Biochemist: The target is a tetratricopeptide repeat protein: MIEKLMKVLEDGRDSPLLRFSIARTLAAAGQFEDAAHHLQEAIRQDPDYSAVWAELGECRARLGDDDGAIAAWVEGMSVALRRGDIQAKRQMEVRLRRLRSRALKGVR

The starting design is a nanobody: QLQLVESGGGLVQAGGSMRLSCAASGTIEAYVMGWHRQAPGKQRELVAKIYGERIYYDDSVKGRFTISRDNTKNTVYLQMNSLKVEDTAVYYCAARLGRPSKYRYWGQGTQVTVSS

Predicted complex (target, then binder):
């Protein structure tokens, strides 16, 4: 499946769902920086795609970019609320709280 | 970060064959993988790329070179047949994220020298 998606992208056909699917494969392989690159492009194409914001925050957190992760989840929760996606909003809330708690304990 | 290590280069007589390998430190399925070469005094040029089930070859190598990959080994190959002196170059394995992006990861290169 991912091989067909890479063919489609390289042939010049692009979409937020395509980018998200590729990014999830990269993130599963631990390639968070490259995953984030695709997620940022997906957001440029569709800033109302709440799942993309959630995954971008996770990739940034895994890269140690806590401020970037917070920004992504804050925006993602706003998007999820506008779209009525309560599960996505709650998921990002939990992740944001955990990150802020770890940052306060670990950085000092 | 994806690390790429080429192997298999060396000296070969014109008309001979050689197989290059590129071992990646992680999954390669979500990248456009390619082989590039740089001859002395020339710019680096694309030789072949593979993405999904699709393959591209530069016209100068069509019918003589074959790119392939093994996703279970995270390895890309370049089989080079009917080698010409003009094929002498440093060969680089490269990976990129797909259009429109530049190649993000490069190996250190392997020298291929074709003698007459």
């Amino acid at each position: 499946m991912i091989e067909k998606l890479m063919k489609v992208l390289e042939d010049g056909r692009d979409s937020p769902l395509l980018r998200f699917s590729i990014a999830r494969t990269l993130a599963a392989a631990g390639q968070f920086e490259d995953a984030a690159h695709h997620l940022q492009e997906a957001i440029r194409q569709d800033p109302d795609y709440s799942a993309v914001w959630a995954e971008l925050g996770e990739c940034r957190a895994r890269l140690g970019d806590d401020d970037g992760a917070i920004a992504a989840w804050v925006e993602g929760m706003s998007v999820a609320l506008r779209r009525g996606d309560i599960q996505a909003k709650r998921q990002m809330e939990v992740r944001l709280r955990r990150l802020r708690s770890r940052a306060l304990k670990g950085v000092r | 970060q994806l690390q790429l290590v080429e192997s298999g280069g060396g000296l070969v007589q014109a008309g001979g064959s050689m197989r290059l390998s590129c071992a990646a430190s992680g999954t390669i399925e979500a990248y456009v993988m390619g082989w590039h070469r740089q001859a002395p005094g020339k710019q680096r040029e694309l030789v072949a790329k593979i993405y999904g089930e699709r393959i591209y070859y530069d016209d100068s190598v069509k019918g003589r070179f074959t790119i392939s990959r093994d996703n279970t080994k995270n390895t890309v190959y370049l089989q080079m047949n009917s080698l010409k002196v003009e094929d002498t170059a440093v060969y680089y394995c490269a990976a990129r994220l797909g259009r429109p992006s530049k190649y993000r990861y490069w190996g250190q290169g392997t020298q291929v020298t074709v003698s007459s």

How does it sit on the target?

Structural biologist: All the structures and binding effects here are computed, not measured. Numbering runs sequentially along each chain, without an antibody scheme. The nanobody covers a mostly helical surface rich in acidic residues. Its K49 and R96 form salt bridges with target E10, its R54 with target D11, its R69 with target E3, and its R104 with target D34. Its CDR1 loop rests against the target's hydrophobic I2 and L26. This design is our first reference.

Biochemist: Is G98->Y, in the binder's CDR3, a gain or a loss for binding?

Structural biologist: A large predicted loss. The glycine only grazes target L9 and E10, and with tyrosine there is no reliable bound arrangement. There may be too little room for a ring.

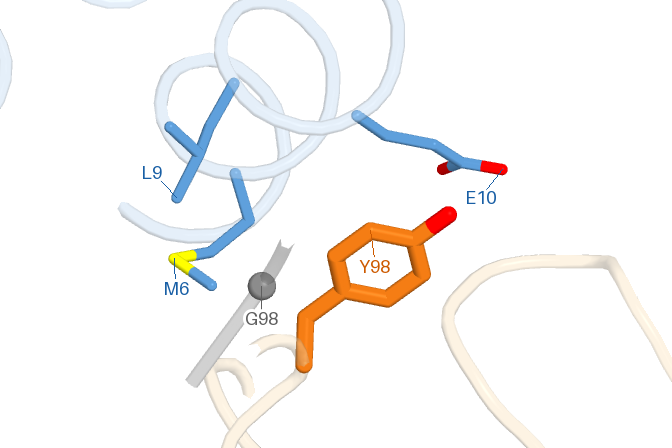
G98->Y near target M6, L9 and E10, with the old residue gray, the new one orange and the target's residues blue. Dashes in these pictures mark polar contacts in a single prediction; the discussion ignores those that don't recur across predictions.

Biochemist: Where does Y51->H, in CDR2, stand against the reference?

Structural biologist: Far behind, as modelled. The tyrosine lies against target K7 and E10 and hydrogen-bonds to D11. The histidine design has no dependable placement, perhaps because the smaller ring cannot span those residues.

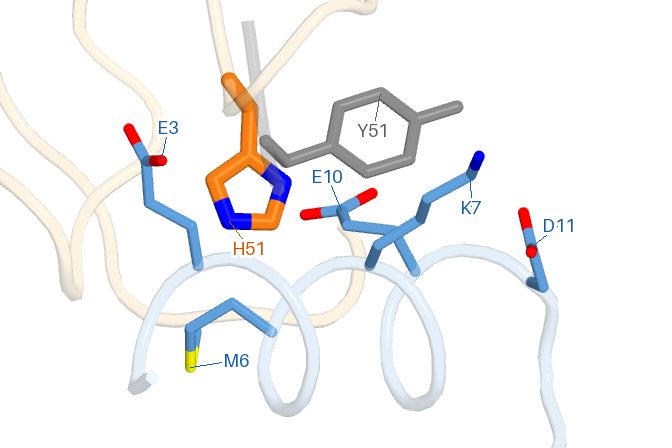
Y51->H with target K7, E10 and D11.

Biochemist: Would you class A30->N, in CDR1, as affinity-enhancing, affinity-reducing or neutral?

Structural biologist: Strongly affinity-reducing, by prediction. Alanine's methyl group meets target L26, while asparagine leaves the binding mode uncertain. A larger, polar amide probably suits this hydrophobic spot poorly.

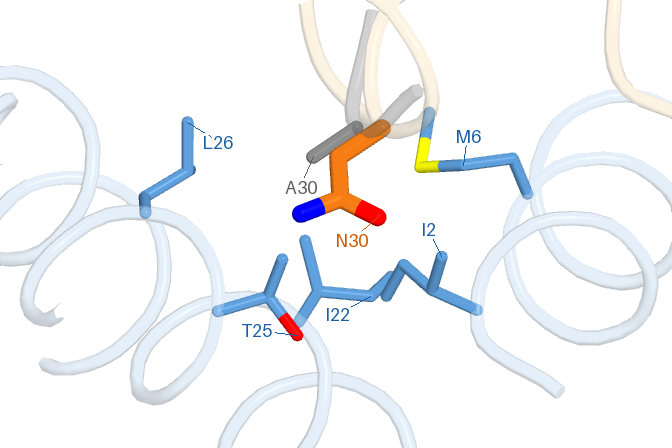
A30->N overlaid on the reference pose, near target I22, T25 and L26.

Biochemist: Does binding gain or lose from Y105->T, in CDR3?

Structural biologist: It is expected to lose heavily. Tyrosine both leans on target D34 and hydrogen-bonds to it, and no convincing complex emerges with threonine. Threonine has a hydroxyl too, but presumably lacks the reach.

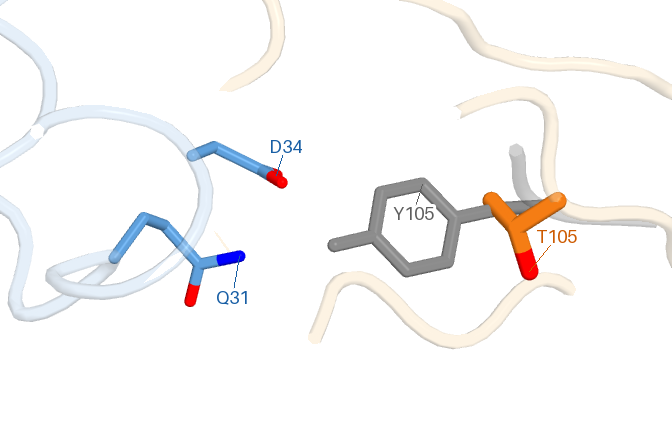
Y105->T overlaid on the reference pose, beside target Q31 and D34.

Biochemist: How does G52->Y, in CDR2, compare with the reference?

Structural biologist: It is predicted to fall far behind. Glycine just brushes target E3, and the tyrosine design cannot be placed with any certainty. The ring might crowd the target helix, or the turn might need glycine's flexibility.

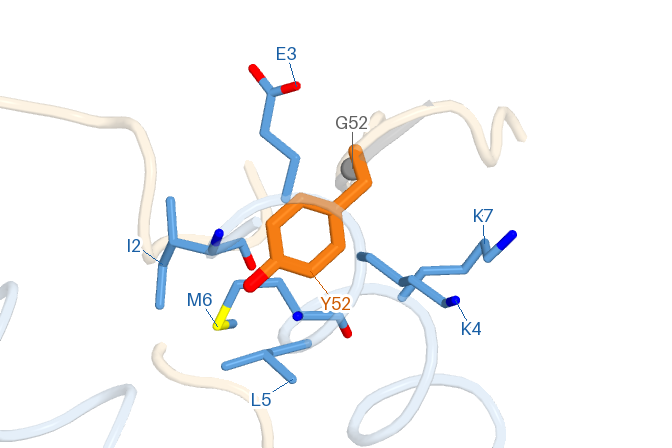
G52->Y overlaid on the reference pose, along target I2 through K7.

Biochemist: How would you classify E29->D, in CDR1?

Structural biologist: As sharply reducing predicted affinity. Glutamate touches target I2 but sits near the like charge of target E3. With aspartate, the complex is unresolved. My inference is that it keeps the repulsion while offering less carbon surface to I2.

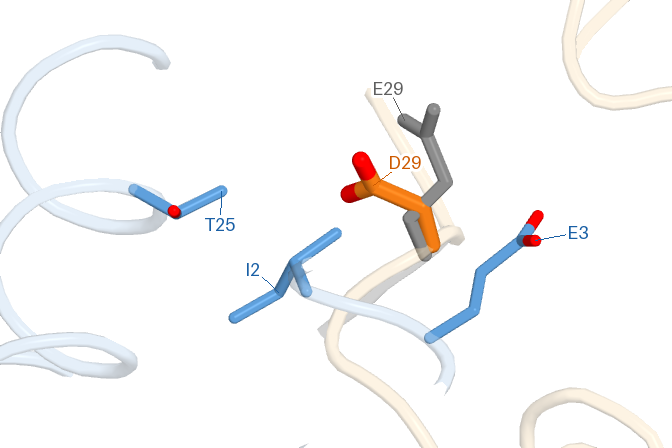
E29->D overlaid on the reference pose, with target I2, E3 and T25.

Biochemist: Is R96->L, in CDR3, a gain or a loss?

Structural biologist: A large computed loss. Arginine forms a salt bridge with target E10, which leucine cannot do, and the design finds no trustworthy fit. That suggests the positive charge matters here.

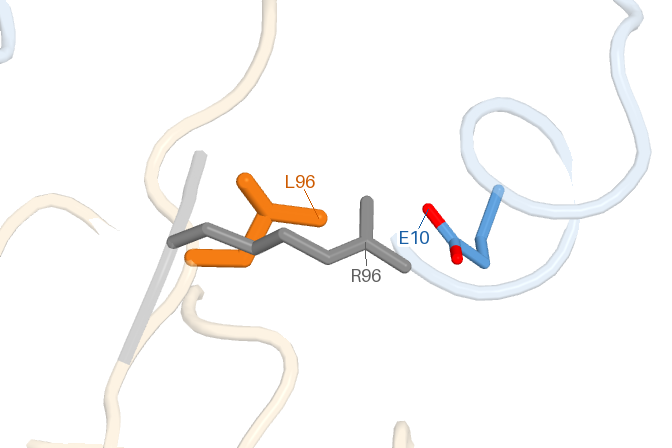
R96->L overlaid on the reference pose, beside target E10.

Biochemist: Where does P100->T, in the same loop, stand?

Structural biologist: Far behind the reference in predicted binding. Proline makes only glancing contact with target R19, so contacts hardly explain why the threonine design lacks a clear binding mode. Proline's rigid ring may hold CDR3 in shape.

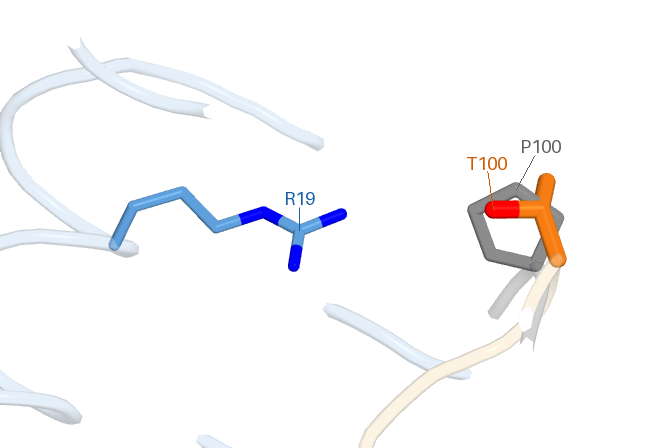
P100->T beside target R19.

Biochemist: Is R96->K enhancing, reducing or neutral?

Structural biologist: Strongly affinity-enhancing, in the prediction. Lysine keeps the salt bridge with target E10, and binder T27, over in CDR1, gains a contact with target A29. The slimmer side chain may let the nanobody settle better while preserving the charge that leucine lacks. This design becomes the reference, so K96 carries forward.

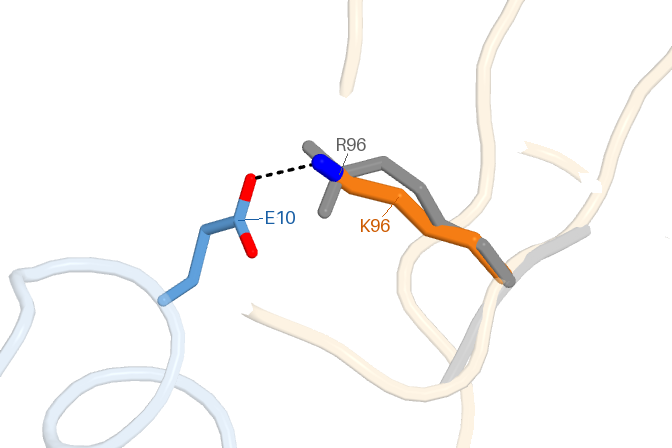
R96->K beside target E10.

Biochemist: On that background, is the neighbouring L97->K a gain or a loss?

Structural biologist: A large loss, as modelled. Leucine nestles against target D34 and H37, whereas lysine gives no credible complex. A nearby aspartate is apparently no guarantee that a positive charge will help, and leucine's branched, nonpolar shape may matter more.

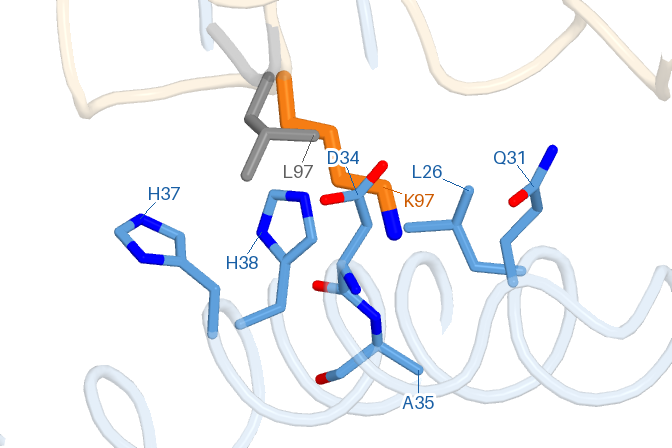
L97->K overlaid on the reference pose, near target D34, H37 and H38.

Biochemist: Where does E29->I stand against the reference?

Structural biologist: Ahead, in predicted binding. Isoleucine keeps the contact with target I2 and removes the negative charge near target E3. It plausibly supplies hydrophobic surface without the repulsion that glutamate and aspartate share. The reference now carries both I29 and K96.

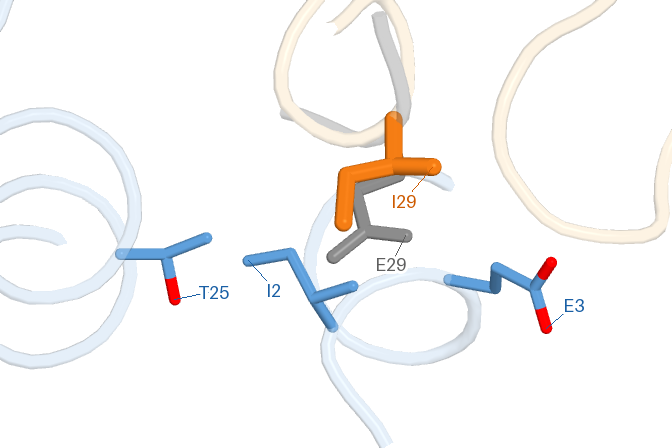
E29->I with target I2, E3 and T25.

Biochemist: How do you classify Y51->G?

Structural biologist: As greatly reducing computed affinity. In this reference the tyrosine rests on target K7 and E10, while glycine only skims those residues and M6. The salt bridge from binder K96 to target E10 also disappears. Taken with the histidine design, this suggests that the full tyrosine side chain supports the surrounding interface.

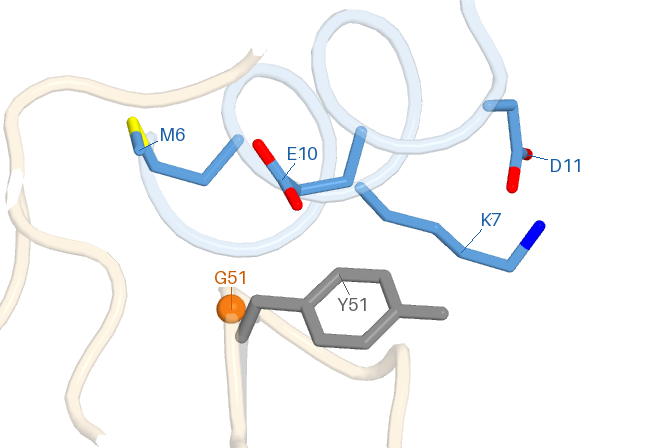
Y51->G with target M6, K7, E10 and D11.

Biochemist: With I29 and K96 in the binder, is G98->Y a gain or a loss?

Structural biologist: Again a large predicted loss. Glycine still lightly touches target L9 and E10, and tyrosine again leaves the placement in doubt. The same result on both backgrounds points to a local limit on space or backbone shape.

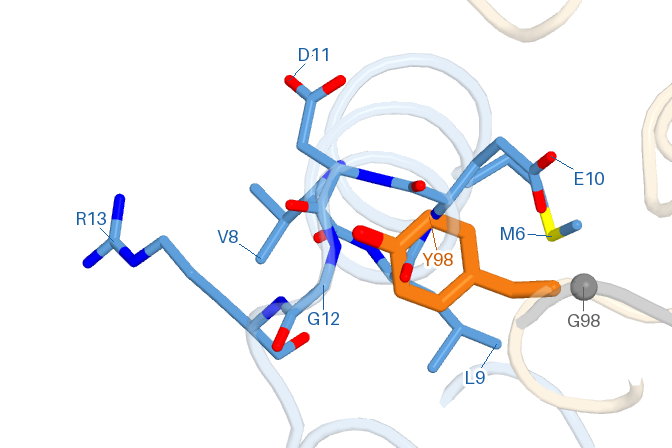
G98->Y overlaid on the reference pose, near target M6 and V8 through R13.

Biochemist: How does V32->A, in CDR1, compare with the reference?

Structural biologist: It is modelled far behind. Both valine and alanine contact target E10, so the contacts do not explain the drop. Valine's extra methyl groups may fill space that alanine leaves empty.

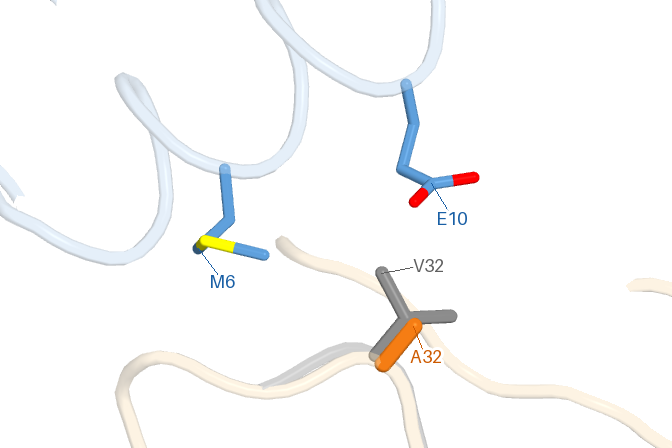
V32->A with target M6 and E10.

Biochemist: Which class does Y31->K, also in CDR1, fall into?

Structural biologist: It is expected to be strongly affinity-reducing. Tyrosine lies across target L26 and D34 and hydrogen-bonds to the latter. Lysine could in principle pair with that aspartate, yet no well-defined complex results. A flexible, charged chain probably cannot replace the ring against target L26.

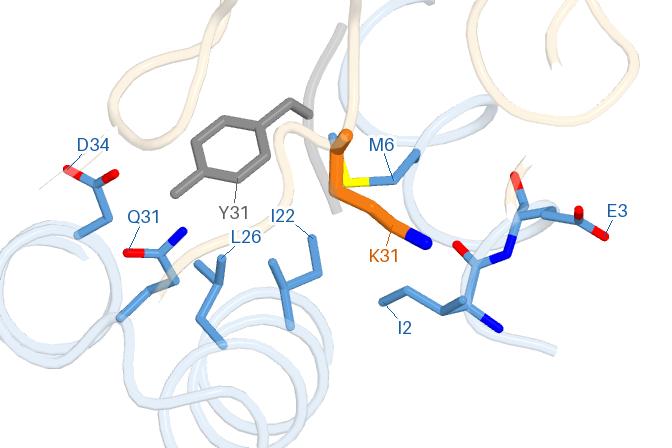
Y31->K overlaid on the reference pose, near target L26, Q31 and D34.

Biochemist: Is Y31->L a gain or a loss?

Structural biologist: A large loss, by prediction. Leucine could suit target L26, but it cannot offer a side-chain hydrogen bond to target D34, and its design has no reliable fit. Since neither charge nor hydrophobicity alone suffices, the position seems to favor a flat ring with a polar tip.

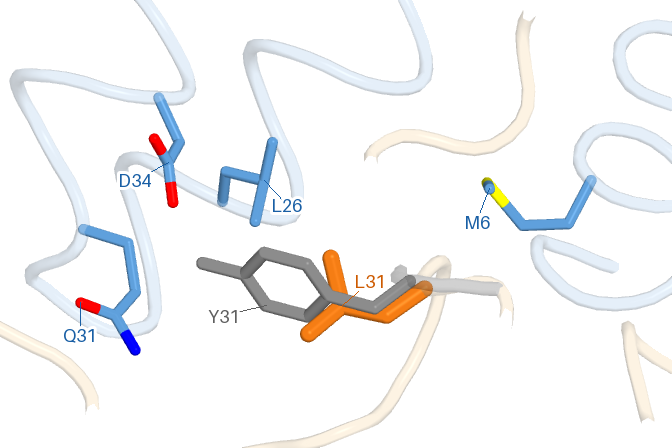
Y31->L overlaid on the reference pose, with target M6, L26, Q31 and D34.

Biochemist: Which design ranks best overall?

Structural biologist: E29->I/R96->K, which has a well-defined modelled interface and stands far ahead of the start in predicted binding. Its sequence is: QLQLVESGGGLVQAGGSMRLSCAASGTIIAYVMGWHRQAPGKQRELVAKIYGERIYYDDSVKGRFTISRDNTKNTVYLQMNSLKVEDTAVYYCAAKLGRPSKYRYWGQGTQVTVSS

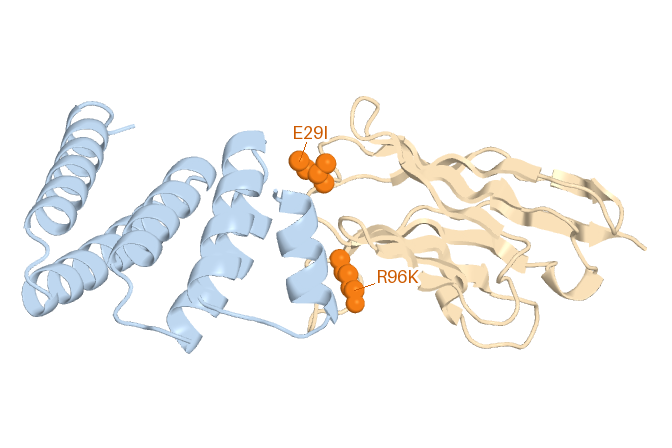
The whole E29->I/R96->K complex, with the target pale blue, the binder pale orange and the substituted side chains as orange spheres.

Biochemist: So what does this target want from a binder?

Structural biologist: The predictions favor positive charges facing its acidic residues: binder K49 and K96 at target E10, binder R54 at target D11, binder R69 at target E3, and binder R104 at target D34. Of those, only position 96 is varied here, and lysine is much preferred to arginine, with leucine far below both. Binder R99, also unvaried, adds backbone hydrogen bonds with target E10 and R19.

Around those charges, they favor closely fitting nonpolar side chains on the binder: I29 against target I2, A30 against target L26, V32 against target E10, and L97 against target D34 and H37. They also favor keeping the binder's tyrosines, with Y31 and Y105 at target D34 and Y51 across target K7 and E10.

In the binder, they argue against an acid at 29, bulk at G52 or G98, trimming V32 or the tyrosines, polar replacements at A30 or L97, and giving up P100. Even a conservative substitution can shift predicted binding a long way, so size and shape need as much attention as charge.